Researcher: The target is a YhcH/YjgK/YiaL family protein from Mucilaginibacter: MRKTFIYKLACFAILAITANTVFAQKKWTEKTAKAWAEKGEWRNGFKPKLSESVDYLQFAVQYHANKPLWDSVFTYLATTDLQNLPVGTKPISGTNAYGITTDGPLKTFDVSRWEVHEKYIDLQMVIRGKEKMGKMAPPSDAKWATPFNANSDIGFYESSLPGEYFVGDPETLLIFFPKTSHRPAIKTDDGPDRDKKIVVKVKAVPQQ

The starting binder is a nanobody, numbered sequentially along its chain: EVQLVESGGGLVQAGGSLRLSCVASGILVEENPMAWYRQPPGNERDWVATINRYGKNYADSVKGRFTVSRDNAKNTLYLQMNSLEPEDTATYYCWDFPSGIWGQGTLVTVSS

Here is the predicted structure of the unmutated complex.
Amino acid sequence: MRKTFIYKLACFAILAITANTVFAQKKWTEKTAKAWAEKGEWRNGFKPKLSESVDYLQFAVQYHANKPLWDSVFTYLATTDLQNLPVGTKPISGTNAYGITTDGPLKTFDVSRWEVHEKYIDLQMVIRGKEKMGKMAPPSDAKWATPFNANSDIGFYESSLPGEYFVGDPETLLIFFPKTSHRPAIKTDDGPDRDKKIVVKVKAVPQQ
Amino acid sequence: EVQLVESGGGLVQAGGSLRLSCVASGILVEENPMAWYRQPPGNERDWVATINRYGKNYADSVKGRFTVSRDNAKNTLYLQMNSLEPEDTATYYCWDFPSGIWGQGTLVTVSS
């Protein structure tokens, strides 16, 4: 009786967990996630477009895993006077989202570094000016310049791989999910030497 | 392991001042965005102030009265509270944004 009850309880819990996992995986494909992102149901009045760099599948999964959090973040971005937002860090939604506002010089390519996070998703929203941002999956043999520190949710590494580069501006949102490397705040060839930006940190819901 | 230890709370008369301290270990206060929050009796925790390498930010209710600061050599975060009012009565918490760790809190009671 105890073994049968434990098996039934474990089967119920496993089925509930696997059903949620299987449902999330089956619900979203690259194609359906892109279609969802283009419909804009996530926007809450936020108007900038998504960069072509955005992983639509991760976005769809993460948004639906915690819709109230994402709705609060996009409502904040849509309704806040970003042009006059002071530099520094402010909470956005409880302890699960916060914004870091900067207004300062951009880096040259040669001094920029690859960084990675594991706990938080980066929303990179340029308020004024523009910047170049790199993206890549970290290679398995990356040489750490600064080893990943779970307490700071950041690591820095070097790679001989070039990565892919995208432009952020006031009309384009970039999103970098955990374990995807990014290389932000790089001067563009034709842009200013400075920009104003908010980076919104959104607590990721663990997947897989 | 991250630990945050607050101190400096106590009973103070309205109009008085207190300085709170938060000693950190496992992180560097100079590198992480960190905050003070407070929880009034029977209420939710409210954001008070944040400091990071780019600047300091304050809730409207404390602007001009409270100052957040840090001593990097002591790895310590401070909250200087001036012109205290009875509505400032709360347990004050240190918070580290990246790690998501709270301190244990320190009680401030402002008597009229």

Modeller: All structures and binding changes here are computed predictions, not observations.

Researcher: With T50L and D96P, is the binder predicted to hold the target more tightly or more loosely?

Modeller: Far more loosely, the prediction says. Binder T50, in CDR2, rests against target T89 and hydrogen-bonds to its backbone, while D96 in CDR3 grazes target N151. Leucine lacks the hydroxyl and proline restricts the backbone, so either could be responsible. No reliable complex emerges, and the start remains the parent sequence.

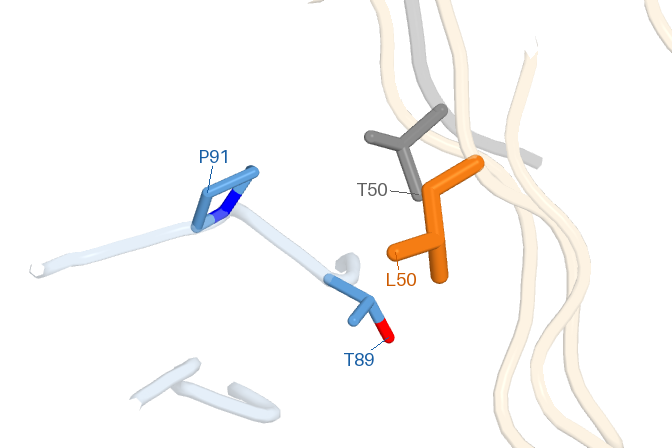
T50L beside target T89 and P91, with the old side chain gray, the new one orange and target residues blue. These views use one predicted model apiece and draw its polar contacts as dashes; some don't hold up in repeat predictions, and the text doesn't count them.

Researcher: What happens to predicted affinity with I27W and P98S?

Modeller: It falls sharply. Binder I27 in CDR1 meets target N151, and P98 in CDR3 meets S152 in the same target loop. Tryptophan may crowd that loop, or serine may loosen CDR3, but the new pose is too uncertain to tell.

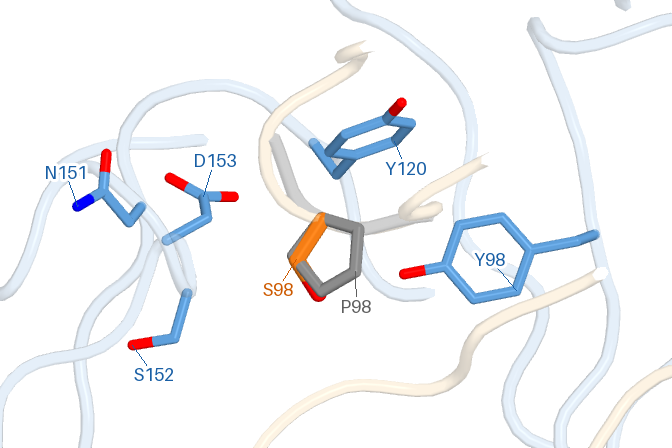
P98S near target Y98, Y120, N151 and S152.

Researcher: Would one expect P98H with S99A to bind less well than the parent sequence?

Modeller: Yes, much weaker binding is expected. The binder gives up its compact proline against target S152, along with a serine that only brushes target K119 and N151. The design cannot be placed with confidence.

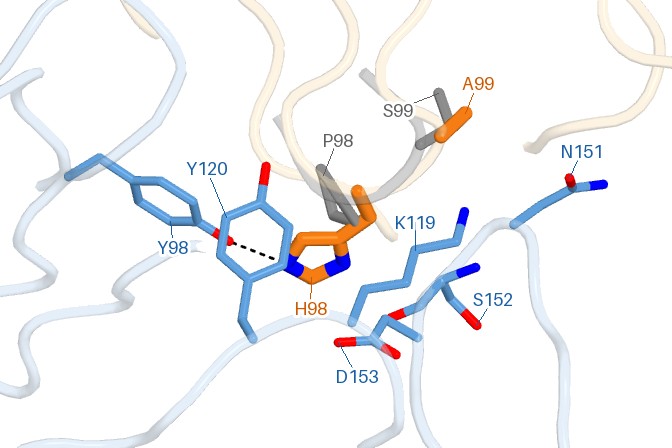
P98H and S99A near target K119, N151 and S152.

Researcher: Do I27M, G55E and G100E tighten or loosen modelled binding?

Modeller: They tighten it. In CDR3, G100 has no lasting contact, whereas E100 lies against target Y120 and K203, hydrogen-bonding to the tyrosine and forming a salt bridge with the lysine. In CDR2, E55 settles against target V87 and G88. Binder P98 gains a backbone hydrogen bond to target K119, though M27 eases off target N151 and Y54 leaves target I100 and T102. The charge pair plausibly helps, but no replacement is isolated. All three enter the parent sequence.

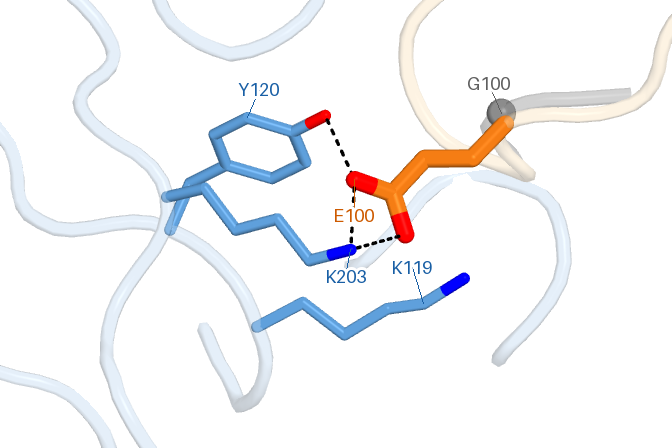
G100E with target K119, Y120 and K203.

Researcher: How does computed affinity respond to N52D and K56T?

Modeller: It rises, and both CDR2 replacements carry forward. Binder N52 hydrogen-bonds to target T89; D52 keeps that bond, adds one to the T89 backbone and nestles against target G88 and T89. A carboxylate is a good acceptor, which may suit this strand. Binder Y54 now reaches target V87, I100 and T102. Neither K56 nor T56 steadily touches the target, so any contribution there is probably indirect.

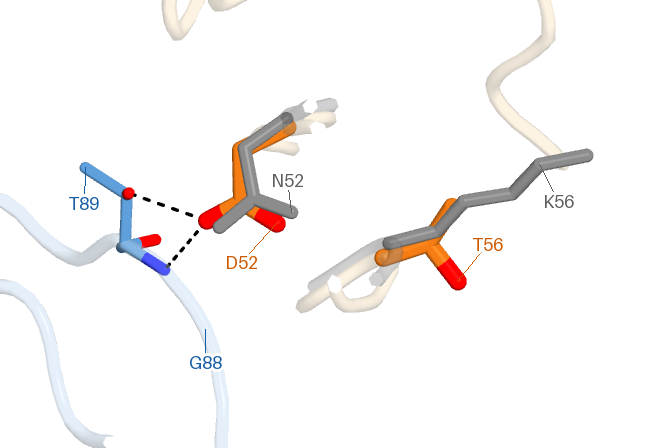
N52D and K56T with target G88 and T89.

Researcher: Should we anticipate weaker binding from T50S and W95Y?

Modeller: No, comparable binding is predicted, and the parent sequence stays. Binder S50 keeps the hydrogen bond to the target's T89 backbone but loses threonine's packing. In CDR3, Y95 leans on target T95 as tryptophan does. A hydroxyl and an aromatic ring may be enough at these sites. Binder Y54 loses its contacts without evident cost.

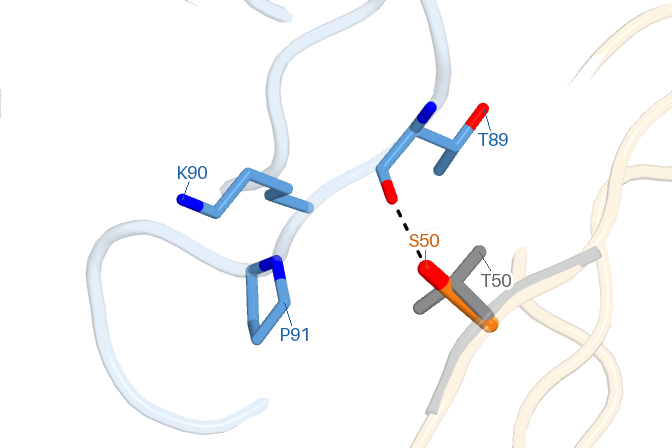
T50S beside target T89, K90 and P91.

Researcher: Is the design with N32R and S99A tighter or looser?

Modeller: Neither; it is predicted to bind about as well, and is not adopted. In CDR1, R32 preserves asparagine's hydrogen bonds to target S152 and the N151 backbone. Binder position 99 bonds to target N151 backbone to backbone, which alanine also manages. Binder V2 and G26 lose touch with that residue.

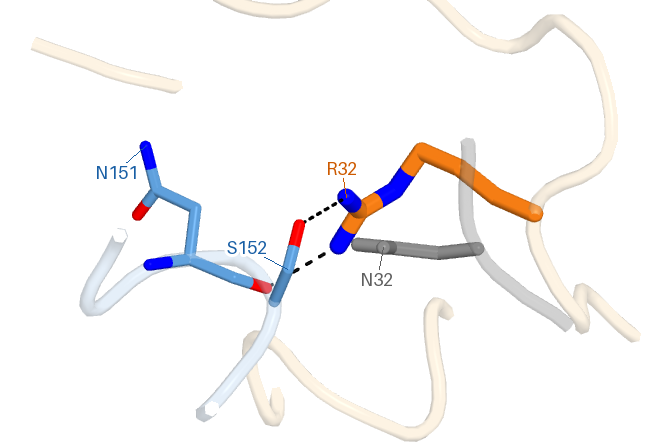
N32R beside target N151 and S152.

Researcher: What do P33T, D52R and Y54E do to affinity?

Modeller: Predicted affinity drops steeply. Binder position 33 shifts from target T89 to Y98. R52 touches target T89 and I100 but lacks aspartate's hydrogen bonds, and E54 abandons tyrosine's contacts with target V87, I100 and T102. Binder F97 also leaves target T89. A disrupted grip around that threonine may outweigh new contacts from framework Y37 to target G94 and T95.

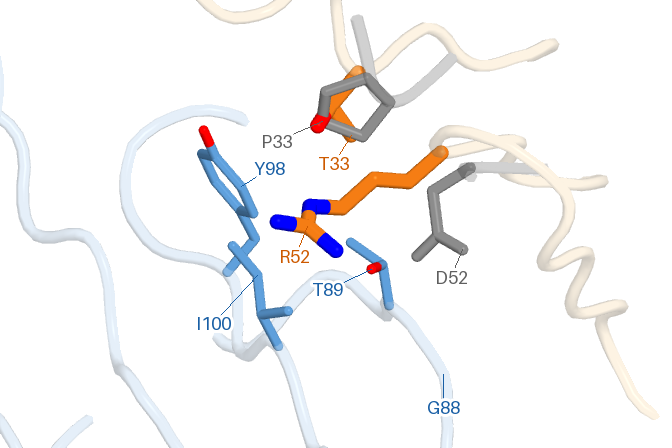
D52R and P33T with target G88, T89, Y98 and I100.

Researcher: Would Y54R, P98N and E100D be expected to weaken binding?

Modeller: Yes, a large loss is predicted, with no trustworthy pose. The binder loses the ring against target V87, I100 and T102 and the proline against target S152. Aspartate keeps the charge of binder E100 but might be too short to reach target Y120 and K203.

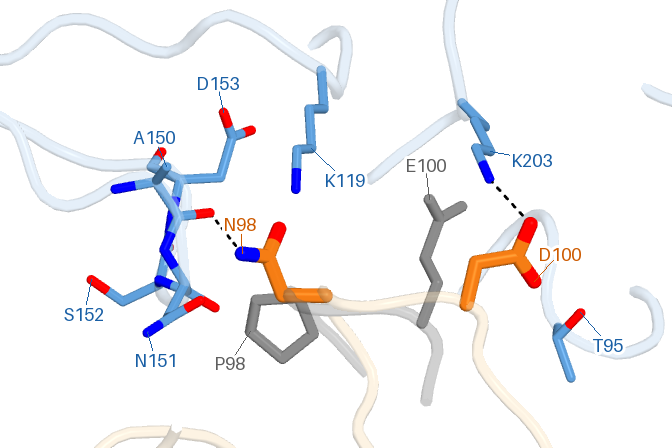
P98N and E100D near target K119, S152 and K203.

Researcher: Do Y54I, F97W and P98F give a firmer or looser hold?

Modeller: A far looser one, as modelled. Binder F97 fits against target T89, P91 and Y98, and its neighbour P98 against target S152. Enlarging both could overfill the space, while isoleucine removes the binder's Y54 ring. Without a dependable structure, that remains inference.

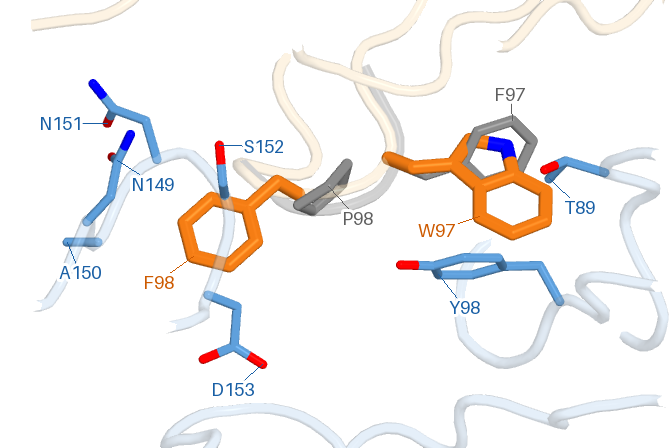
F97W and P98F laid onto the earlier design's pose, near target T89, Y98 and S152.

Researcher: Where does affinity go with M27I, N32H and M34I?

Modeller: Predicted affinity rises, and these CDR1 replacements join the parent sequence. Binder H32 still touches and hydrogen-bonds to target S152, but lacks asparagine's bond to the target's N151 backbone. The restored I27 skims target N151, where methionine has no steady contact, and binder position 34 stays off the interface. These contacts do not explain the gain.

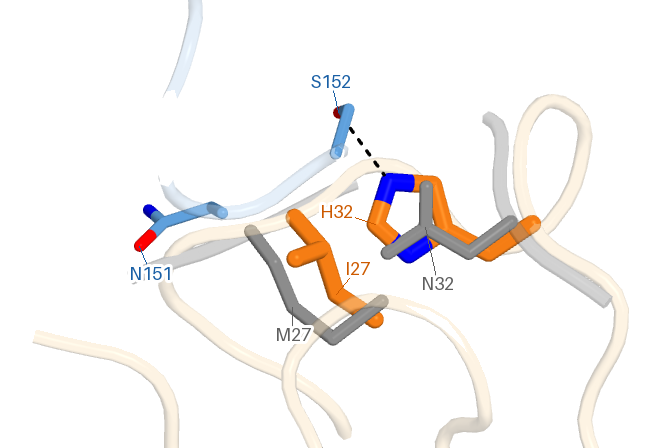
N32H and M27I with target N151 and S152.

Researcher: Would one anticipate poorer binding with P33L, F97W and P98A?

Modeller: Yes, far poorer binding is predicted. The binder's two prolines meet target T89 and S152, and F97 meets target T89, P91 and Y98. Freer loops or a larger ring could spoil that fit, though the new arrangement is unresolved.

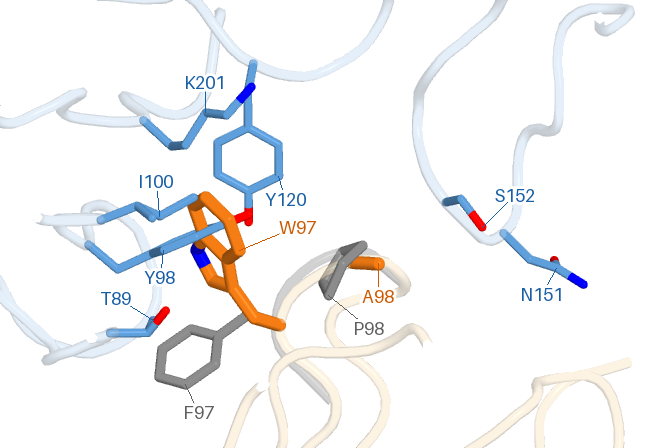
F97W and P98A laid onto the earlier design's pose, near target T89, Y98 and S152.

Researcher: Does E55R with S99A bind more tightly or more loosely?

Modeller: Neither, by prediction, so the parent sequence stands. Binder R55 touches target V87 just as glutamate does, suggesting that charge matters little there. Binder A99 retains the backbone bond to target N151, and E100 adds a salt bridge to target K119 without a net benefit.

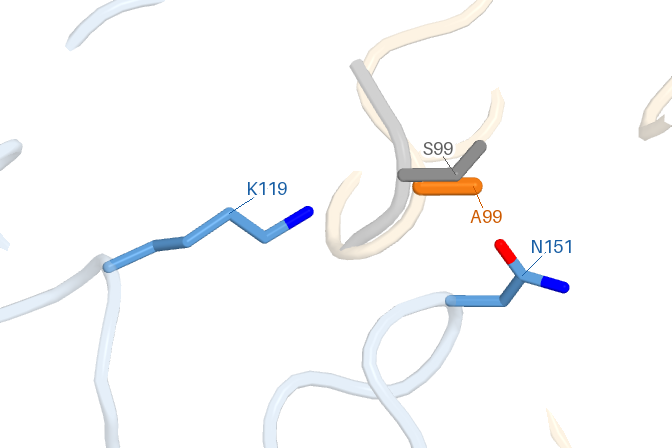
S99A beside target K119 and N151.

Researcher: What becomes of affinity with Y54T and P98Y?

Modeller: Computed affinity falls a long way, and no convincing pose appears. Threonine may not span target V87 and T102 as binder Y54 does, and tyrosine replaces the small, rigid proline beside target S152. Every design replacing binder P98 fares badly, which casts suspicion on that change.

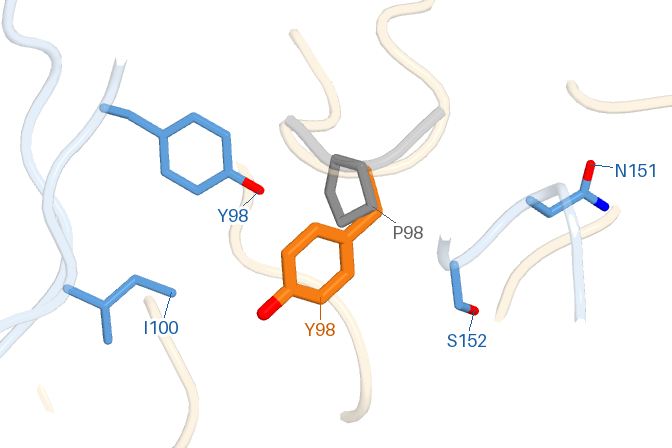
P98Y laid onto the earlier design's pose, near target Y98, I100, N151 and S152.

Researcher: Is weaker binding expected from G26P, W95S and F97L?

Modeller: Yes, it is expected to be much weaker. Binder G26 uses its backbone to hydrogen-bond to target N151, a geometry proline could disturb. The other replacements strip aromatic rings from against target T95 and from target T89, P91 and Y98. Lost packing is plausible, but the binder's placement is uncertain.

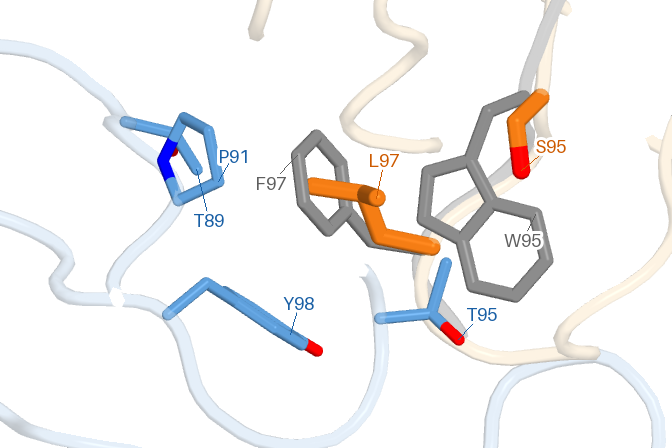
F97L and W95S with target T89, P91, T95 and Y98.

Researcher: Do T50I, E55S and W95K make binding tighter or looser?

Modeller: Looser, according to the prediction. Binder I50 still touches target T89 but has no hydroxyl for its backbone, and S55 only grazes target V87. K95 trades tryptophan's packing against target T95 for a hydrogen bond to that residue's backbone. Binder Y54 also loses its contacts, so the cost may be shared.

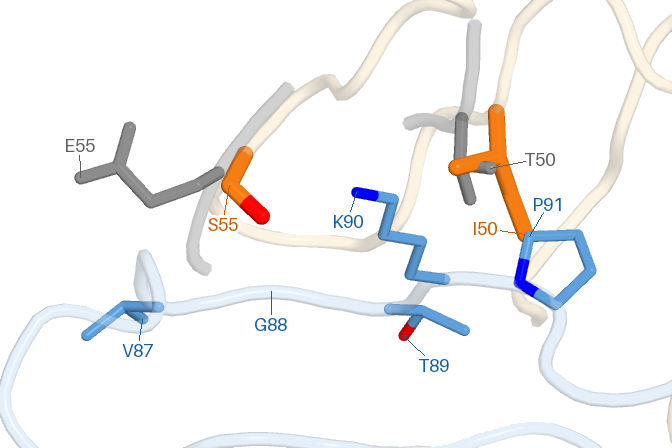
T50I and E55S along target V87 to P91.

Researcher: How does affinity change with G26R, D52N and S99R?

Modeller: It is predicted to fall heavily. Binder G26 and S99 both bond to target N151 through their backbones, and arginines might crowd that loop. D52N also removes the carboxylate facing target T89. No credible complex is available to separate these effects.

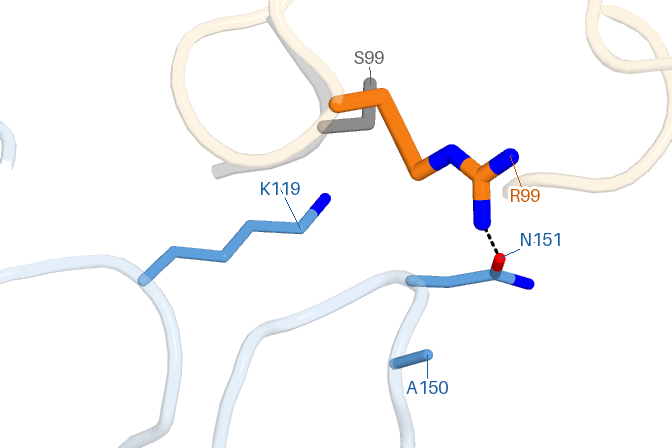
S99R near target K119, A150 and N151.

Researcher: Would G26K, P33R and D52P be expected to bind less well?

Modeller: Yes, far weaker binding is predicted. Binder K26 keeps the backbone bond to target N151, and R33 touches target T89 and I100, adding a hydrogen bond to T89. But P52 scarcely reaches that threonine and loses aspartate's bonds, while binder Y54 leaves target V87 and T102, and F97 leaves target P91. The losses apparently outweigh the gains.

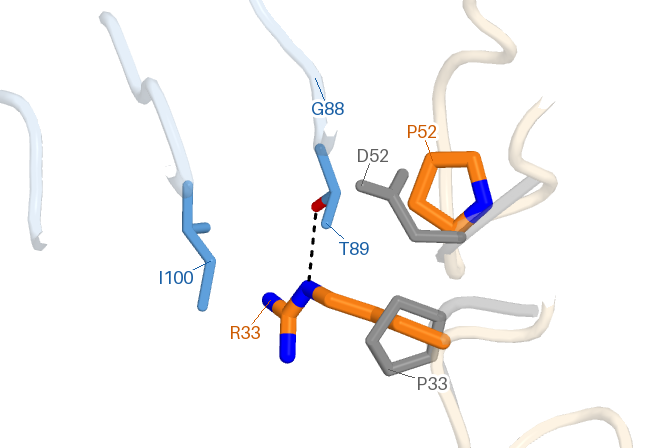
P33R and D52P with target G88, T89 and I100.

Researcher: Which design is best overall?

Modeller: The one carrying N32H, M34I, N52D, G55E, K56T and G100E. Its interface is confidently modelled, and it is predicted to bind far better than the start: EVQLVESGGGLVQAGGSLRLSCVASGILVEEHPIAWYRQPPGNERDWVATIDRYETNYADSVKGRFTVSRDNAKNTLYLQMNSLEPEDTATYYCWDFPSEIWGQGTLVTVSS

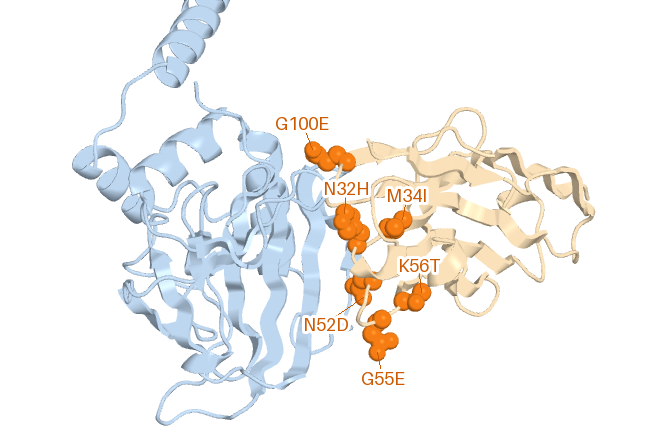
The whole final complex, with the target pale blue, the binder pale orange and side chains that differ from the start as orange spheres.

Researcher: What does this target want from a binder?

Modeller: The predictions favor short hydrogen-bonding side chains around target T89: aspartate at binder position 52 and threonine or serine at 50, with P33 alongside. In CDR3 they favor F97 against target T89, P91 and Y98, an aromatic residue at 95 against target T95, and glutamate at 100 reaching target Y120 and K203. The target's N151 and S152 loop is held by binder P98, a hydrogen-bonding residue such as histidine at 32, and the backbones of 26 and 99.

Because the replacements come in groups, these individual preferences are inferred. Binder position 55 appears to accept either charge, and 99 accepts alanine. The predictions argue against replacing binder P33, F97 or P98, putting arginine or proline at 52, or exchanging the hydroxyl at 50 for a purely hydrophobic side chain.